Scientist: The target is a DUF190 domain-containing protein from Ktedonobacterales, possibly just one domain of it: MANQLRASSRLRGKRLRIFIGEEQKQQGRPLYQLLLEAAYRHGALVATVLRGIEGFGPQQRLATNRFSDIAENLPLIVDIVIQEQRLSSLLVELDSLVEQGMITSTPIEMLLPGGDA

The starting minibinder is: SAEIEEMIEELKENMDEAEEALNEAEELLEEVKENPDDEELRKEFAEQVKEIAPDFKKIRKKFAELGDNVDEELALEYVERSQRLKRLMRNI

Every structure and binding outcome here is a prediction from modelling, not a measurement.

The first candidate is Ala75→Leu, in the binder's third helix, where alanine rests against the target's Ser88 and Leu91. Is it expected to keep, gain or lose binding?

Colleague: It is likely to lose binding. Leucine also reaches the target's Leu87, but the binder's Phe63 leaves target Val92, and its Asp68 loses part of its hold. The larger side chain probably nudges the binder out of position.

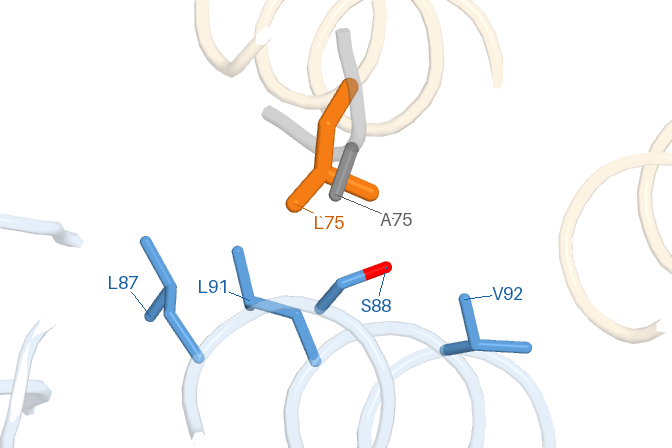
Ala75→Leu beside target Leu87, Ser88, Leu91 and Val92, with the old side chain gray, the new one orange and target residues blue. Only one of the repeated predictions is pictured each time, with dashes for its possible hydrogen bonds; the text follows the consensus of the predictions, so the two can differ.

Scientist: Next is Ala75→Ile with Lys86→Glu. That lysine, also in helix 3, forms a salt bridge with the target's Asp95 and hydrogen bonds to the backbone of Asp95 and Val98. Do we lose affinity?

Colleague: Yes, predicted affinity falls sharply, and no reliable bound arrangement emerges. Isoleucine may crowd the interface and glutamate may repel Asp95, but their effects can't be separated.

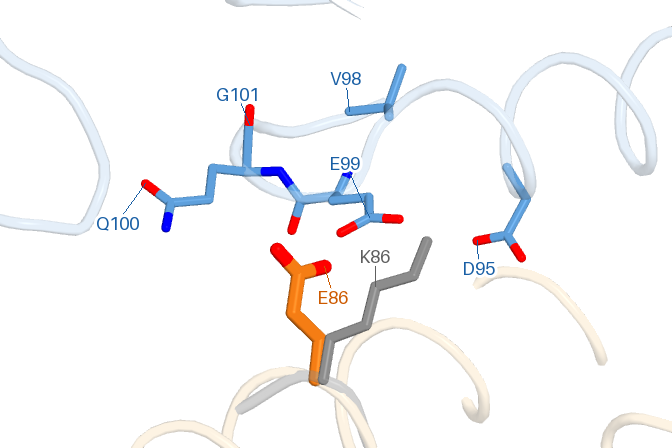
Lys86→Glu, laid onto the earlier design's pose, near target Asp95, Val98, Glu99 and Gln100.

Scientist: The binder's Leu76, in helix 3, lies against the target's Leu91. Is Leu76→Asn a stronger binder?

Colleague: No, it is predicted to be far weaker. Asparagine hardly reaches Leu91, and although new polar contacts form elsewhere, the binder's Asp68 and Tyr78 lose hydrogen bonds. A short polar side chain seems a poor cover for this hydrophobic spot.

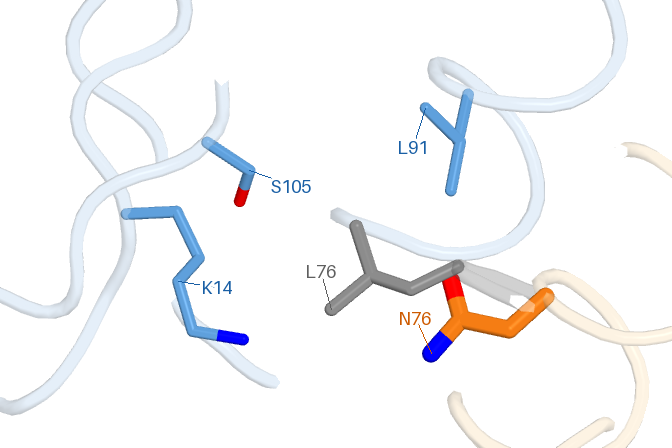
Leu76→Asn with target Lys14, Leu91 and Ser105.

Scientist: In the loop before helix 3, the binder's Asp71 hydrogen bonds through its backbone to the target's Ser88. Would you expect Asp71→Ser to destabilise the complex?

Colleague: Yes, it is likely destabilised. The backbone bond survives, so the contacts don't explain the loss.

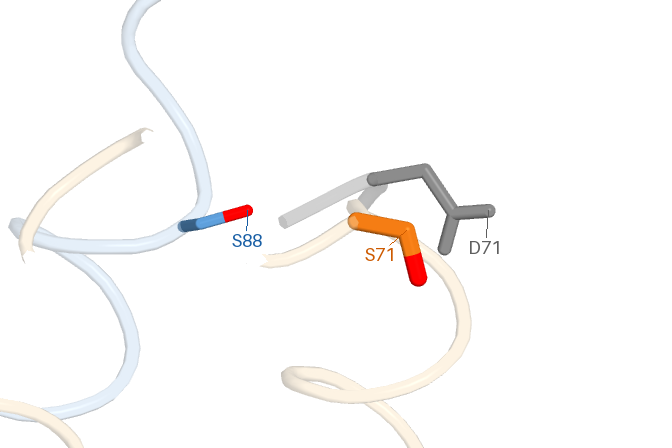
Asp71→Ser beside target Ser88.

Scientist: Asp68, in the same loop, touches the target's Gln85 and Arg86, and hydrogen bonds to Ser89 and the backbone of Ser88 and Ser89. Does Asp68→Asn reduce affinity?

Colleague: No, it raises predicted affinity, and this candidate becomes the incumbent. Asparagine keeps those hydrogen bonds and the Arg86 contact, though it lets go of Gln85. A neutral group of the same size may be easier to bury here.

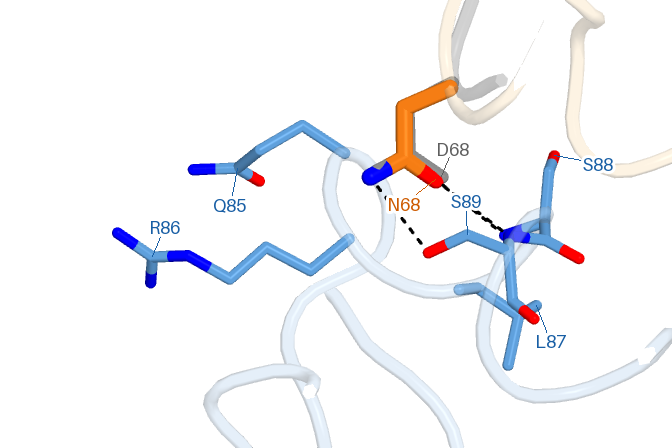
Asp68→Asn among target Gln85, Arg86, Leu87, Ser88 and Ser89.

Scientist: With Asn68 in place, what is expected of Lys86→Phe, which replaces the lysine bonded to the target's Asp95 and Val98?

Colleague: A large loss of binding is likely, with no convincing docked structure. Phenylalanine offers neither positive charge nor hydrogen bond donors. This mutation comes alone, so the lysine looks like an anchor.

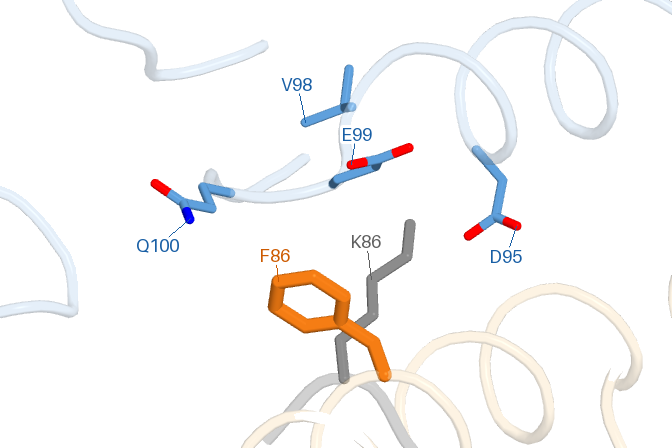
Lys86→Phe near target Asp95, Val98, Glu99 and Gln100.

Scientist: The binder's Asn68 bonds to the target's Ser88 and Ser89, and its Asp71 backbone to Ser88. If we make Asn68→Gln and Asp71→His, do we lose affinity?

Colleague: Yes, predicted affinity falls a long way. Those hydrogen bonds vanish: glutamine only grazes the target's Gln85 and Arg86, and histidine only grazes Ser88. Glutamine may be too long for the site, though either mutation could be responsible.

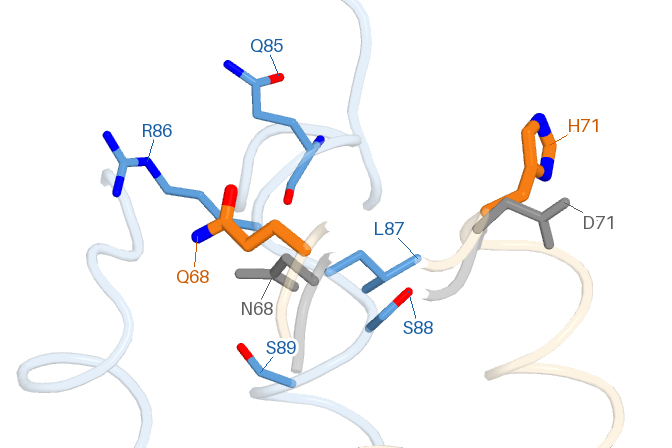
Asn68→Gln and Asp71→His along target Gln85 through Ser89.

Scientist: In helix 3, the binder's Glu72 touches the target's Leu87 and sits near its similarly charged Glu84, while Leu76 meets target Leu91. Is Glu72→Ser with Leu76→Glu a stronger binder?

Colleague: Yes, it is modelled as stronger and becomes the incumbent. Ser72 hydrogen bonds to Glu84 and still touches Leu87. Glu76 forms a salt bridge with the target's Lys14, bonds to its Ser105, and lies along Leu87 and Leu91. The pair apparently moves a negative charge from a repulsive setting to a welcoming one.

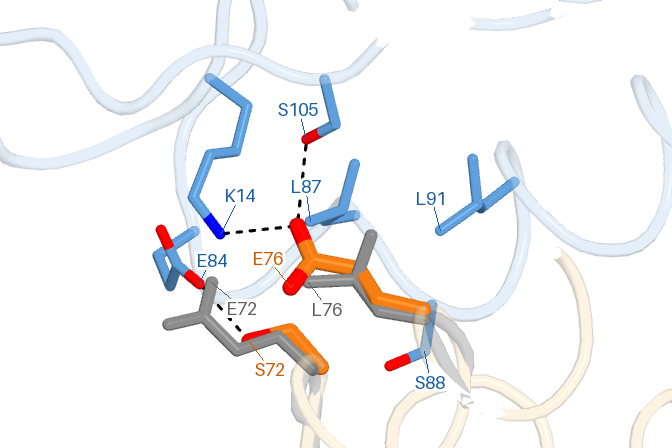
Glu72→Ser and Leu76→Glu with target Lys14, Glu84, Leu87, Ser88, Leu91 and Ser105.

Scientist: The incumbent now carries Asn68, Ser72 and Glu76. Would Glu76→Leu, replacing the partner of target Lys14 and Ser105, destabilise the complex?

Colleague: No, stability likely stays about the same, and the incumbent remains. Leucine gives up those polar contacts but still covers the target's Leu91. That suggests Ser72 supplies much of the previous gain.

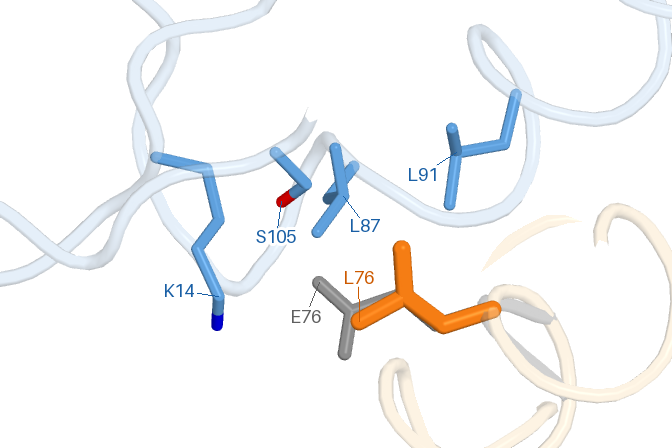
Glu76→Leu with target Lys14, Leu87, Leu91 and Ser105.

Scientist: The binder's Gln83, in helix 3, hydrogen bonds to the backbone of the target's Ile103. Does Gln83→Met reduce affinity?

Colleague: No, predicted affinity hardly moves, so glutamine stays. Methionine leans on Ile103 instead, while the binder's Val79 loses touch with target Asp95 and Ile103. The hydrophobic contact may roughly offset what is lost.

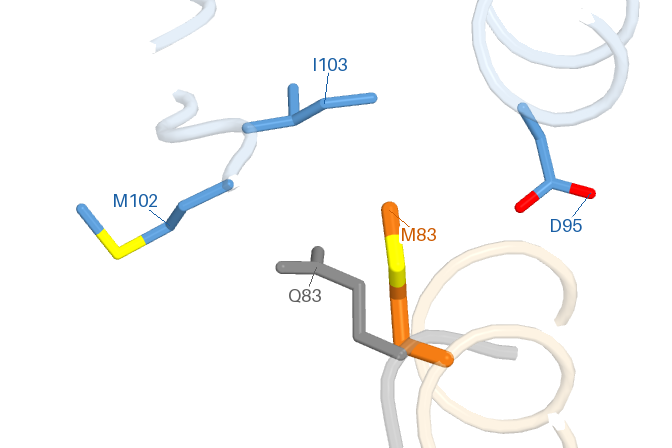
Gln83→Met near target Asp95, Met102 and Ile103.

Scientist: The binder's Glu9, in helix 1, and Met89, in helix 3, have no lasting target contact. Is Glu9→Ala with Met89→Arg expected to keep, gain or lose binding?

Colleague: It is likely to keep it, and neither mutation is carried forward. Ala9 stays clear of the target, and Arg89 only brushes its Glu99. Opposite charges probably add little when they meet so loosely.

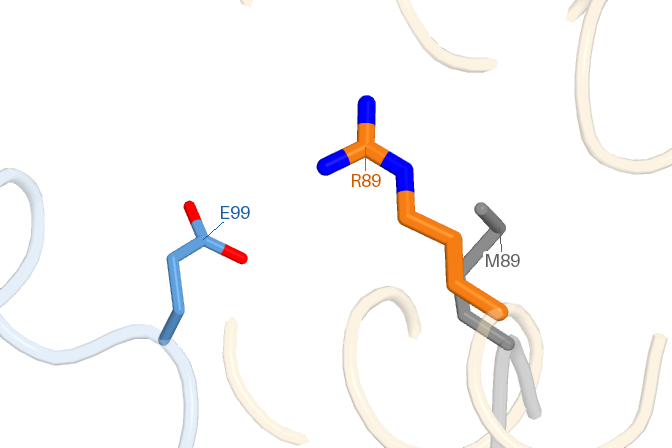
Met89→Arg near target Glu99.

Scientist: Glu27, in the binder's first helix, makes no regular contact either. If we combine Glu27→Ala with Gln83→Met, at the residue bonded to target Ile103, do we lose affinity?

Colleague: No, predicted affinity is kept, with no change of incumbent. Ala27 stays off the interface, and methionine touches the target's Val98 and Ile103. The result resembles Gln83→Met alone, so position 27 seems to matter little.

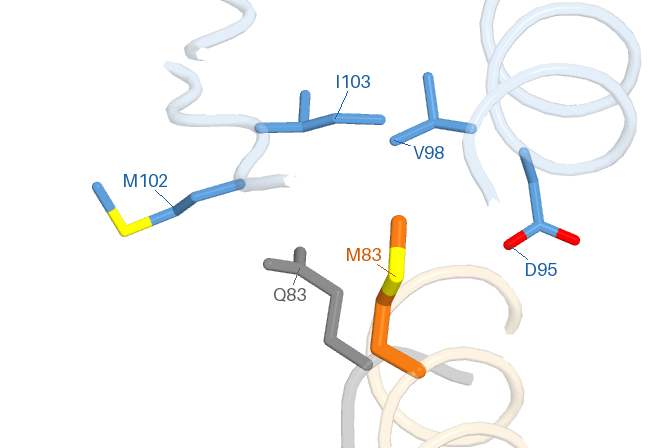
Gln83→Met with target Asp95, Val98, Met102 and Ile103.

Scientist: In the incumbent, loop residue Asp71 only skims the target's Ser88. Is Asp71→Tyr a stronger binder?

Colleague: No, it is predicted to bind about as well, and aspartate stays. Tyrosine skims Ser88 too, so its ring apparently finds no useful surface. Serine's loss at this position, in the starting design, remains unexplained.

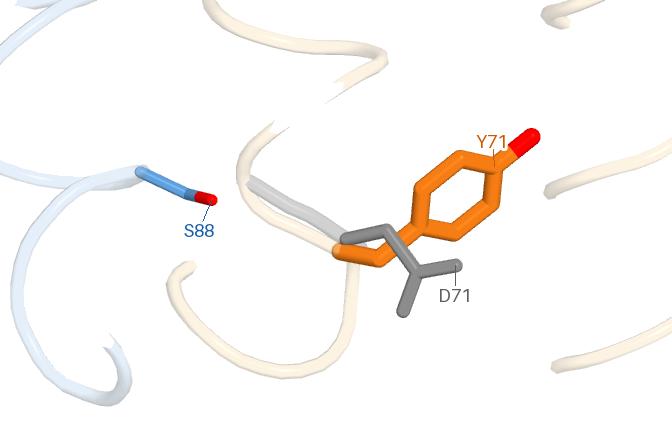
Asp71→Tyr beside target Ser88.

Scientist: Gln48, in the binder's second helix, has no consistent target partner. Would Gln48→Arg destabilise the complex?

Colleague: No, stability is likely unchanged, and the incumbent stands. Arginine finds no partner either, presumably because it is too far away.

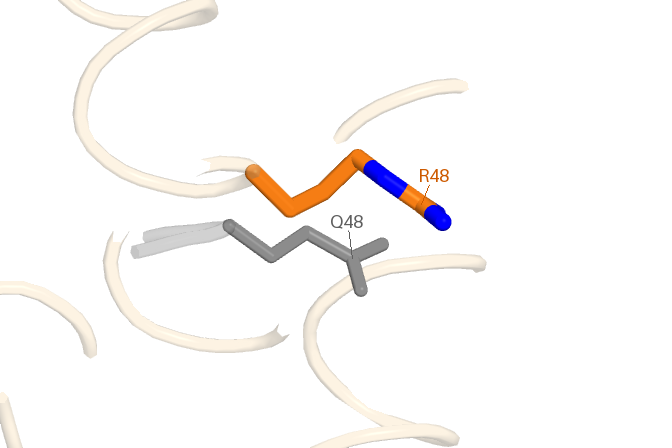
Gln48→Arg, with no target residue close enough to draw.

Scientist: The backbone of the binder's Val70, in the loop, bonds to the target's Ser88. Its Val79, in helix 3, nestles against target Leu91, Asp95 and Ile103. Does Val70→Met with Val79→Ile reduce affinity?

Colleague: Yes, it reduces predicted affinity. Both positions keep their contacts, but the binder's Glu76 slips off Leu91, and its Arg60 trades target Ser96 for a salt bridge with Asp95. Extra bulk may shift the fit, though neither mutation can be singled out.

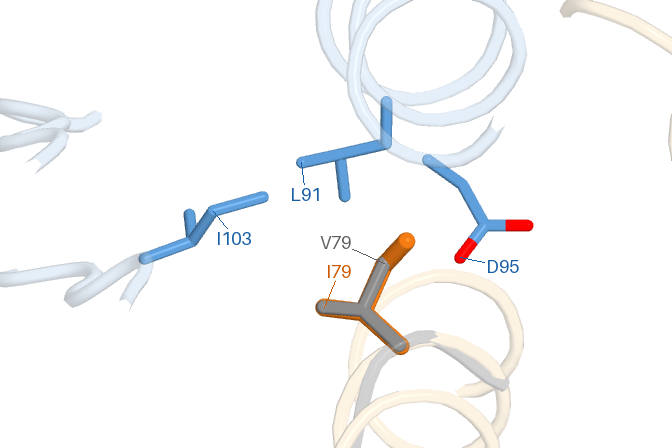
Val79→Ile against target Leu91, Asp95 and Ile103.

Scientist: The binder's Arg60, in helix 2, rests on the target's Ser96, and Asp71 lightly touches Ser88. What is expected of Arg60→His with Asp71→Ala?

Colleague: Binding is likely kept, and neither mutation is adopted. Histidine sits just within reach of the target's Val92 and Ser96, and alanine of Ser88. The binder's Tyr78 also loses its hold on target Asp95, so these contacts seem dispensable here.

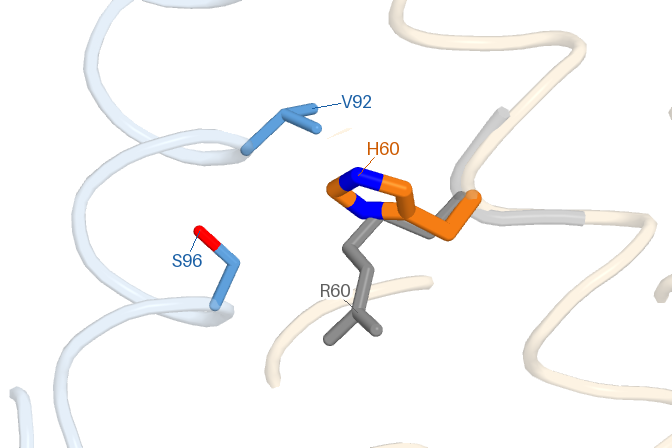
Arg60→His near target Val92 and Ser96.

Scientist: If we make Arg60→Thr alone, again replacing the side chain on target Ser96, do we lose affinity?

Colleague: No, modelled affinity holds, and the incumbent is unchanged. Threonine leaves Ser96 and only grazes the target's Val92. Position 60 appears peripheral, needing neither length nor charge.

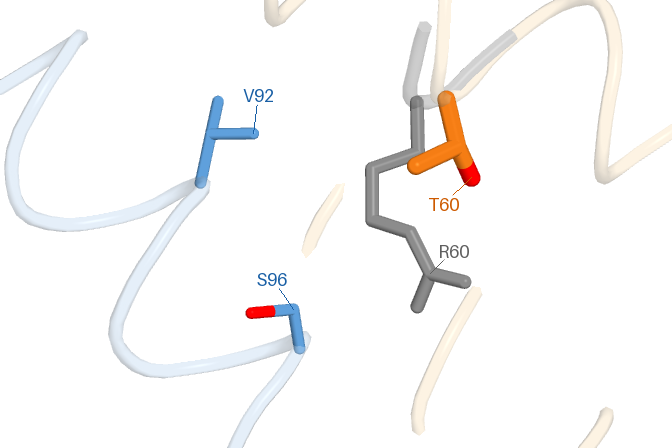
Arg60→Thr near target Val92 and Ser96.

Scientist: Phe63, also in the binder's second helix, presses on the target's Val92. Is Phe63→Met a stronger binder?

Colleague: No, its predicted binding is similar, so phenylalanine stays. Methionine covers Val92 too, with some contacts gained and lost elsewhere. A hydrophobic side chain seems sufficient, even without a ring.

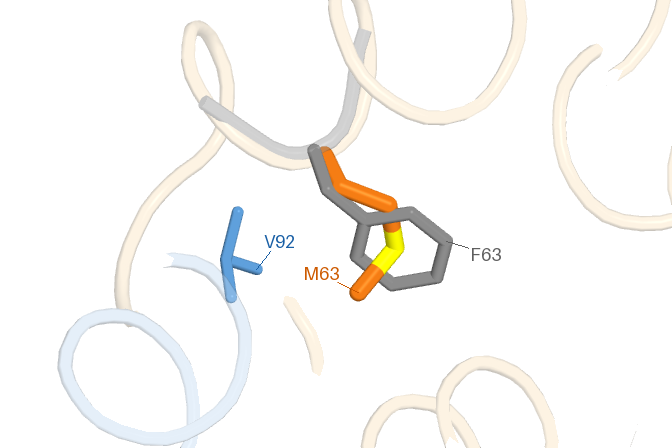
Phe63→Met against target Val92.

Scientist: The binder's Glu76 pairs with the target's Lys14, bonds to Ser105 and touches Leu87 and Leu91. Would Glu76→Lys destabilise the complex?

Colleague: Yes, it is likely destabilised. Lysine loses those contacts and puts a positive charge near Lys14, and the binder's Tyr78 releases target Asp95. Since neutral leucine is tolerated, repulsion and the lost contact with Leu91 are likelier causes than the missing salt bridge.

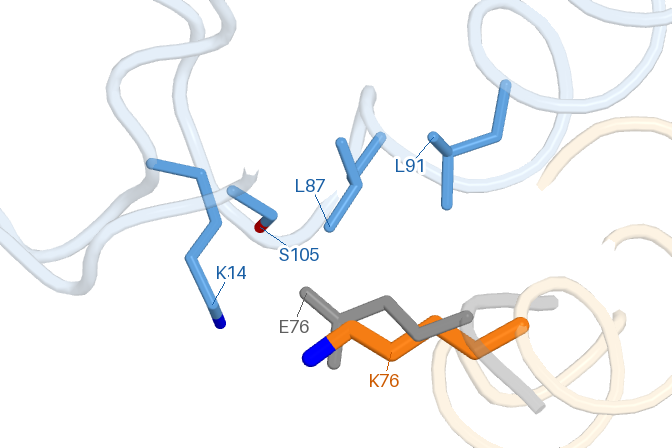
Glu76→Lys with target Lys14, Leu87, Leu91 and Ser105.

Scientist: Which design comes out best overall?

Colleague: The incumbent with Asp68→Asn, Glu72→Ser and Leu76→Glu. It is predicted to bind far better than the start, with a confidently modelled interface. Its sequence is: SAEIEEMIEELKENMDEAEEALNEAEELLEEVKENPDDEELRKEFAEQVKEIAPDFKKIRKKFAELGNNVDSELAEEYVERSQRLKRLMRNI

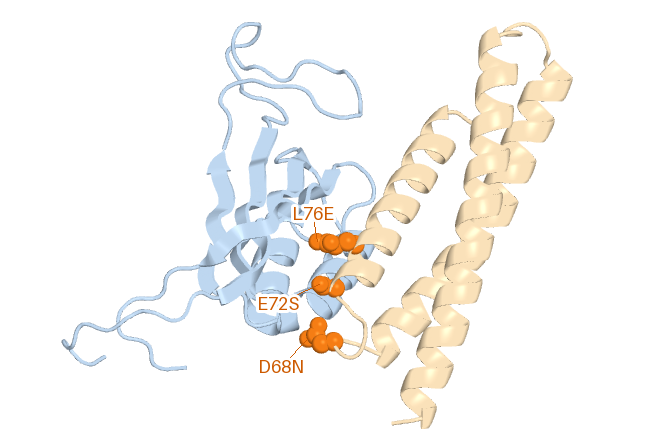
The final complex, with the target pale blue, the binder pale orange and side chains that differ from the start shown as orange spheres.

Scientist: So what does this target want from a binder?

Colleague: The predictions favor a helix and its preceding loop laid along the target's Glu84 to Asp95 stretch, with polar anchors at both ends. At one end, they favor a compact, neutral asparagine at binder position 68, bonding to target Ser88 and Ser89, and a small serine at 72, bonding to target Glu84. At the other, they favor lysine at 86, engaging target Asp95 and the Val98 backbone, with the binder's Tyr78 and Ser82 also bonding to Asp95.

Between the anchors, they favor alanine at 75, and glutamate or leucine at 76 to cover the target's Leu91. Valine at 79 is the safer choice, although isoleucine appears only in a paired mutation. Phenylalanine or methionine at 63 suits target Val92. Positions 60 and 83 tolerate the substitutions tried, and changes away from the interface bring no predicted gain.

They weigh against replacing the binder's Lys86, adding bulk at 75, putting asparagine or lysine at 76, and placing a negative charge at 72 beside the target's Glu84.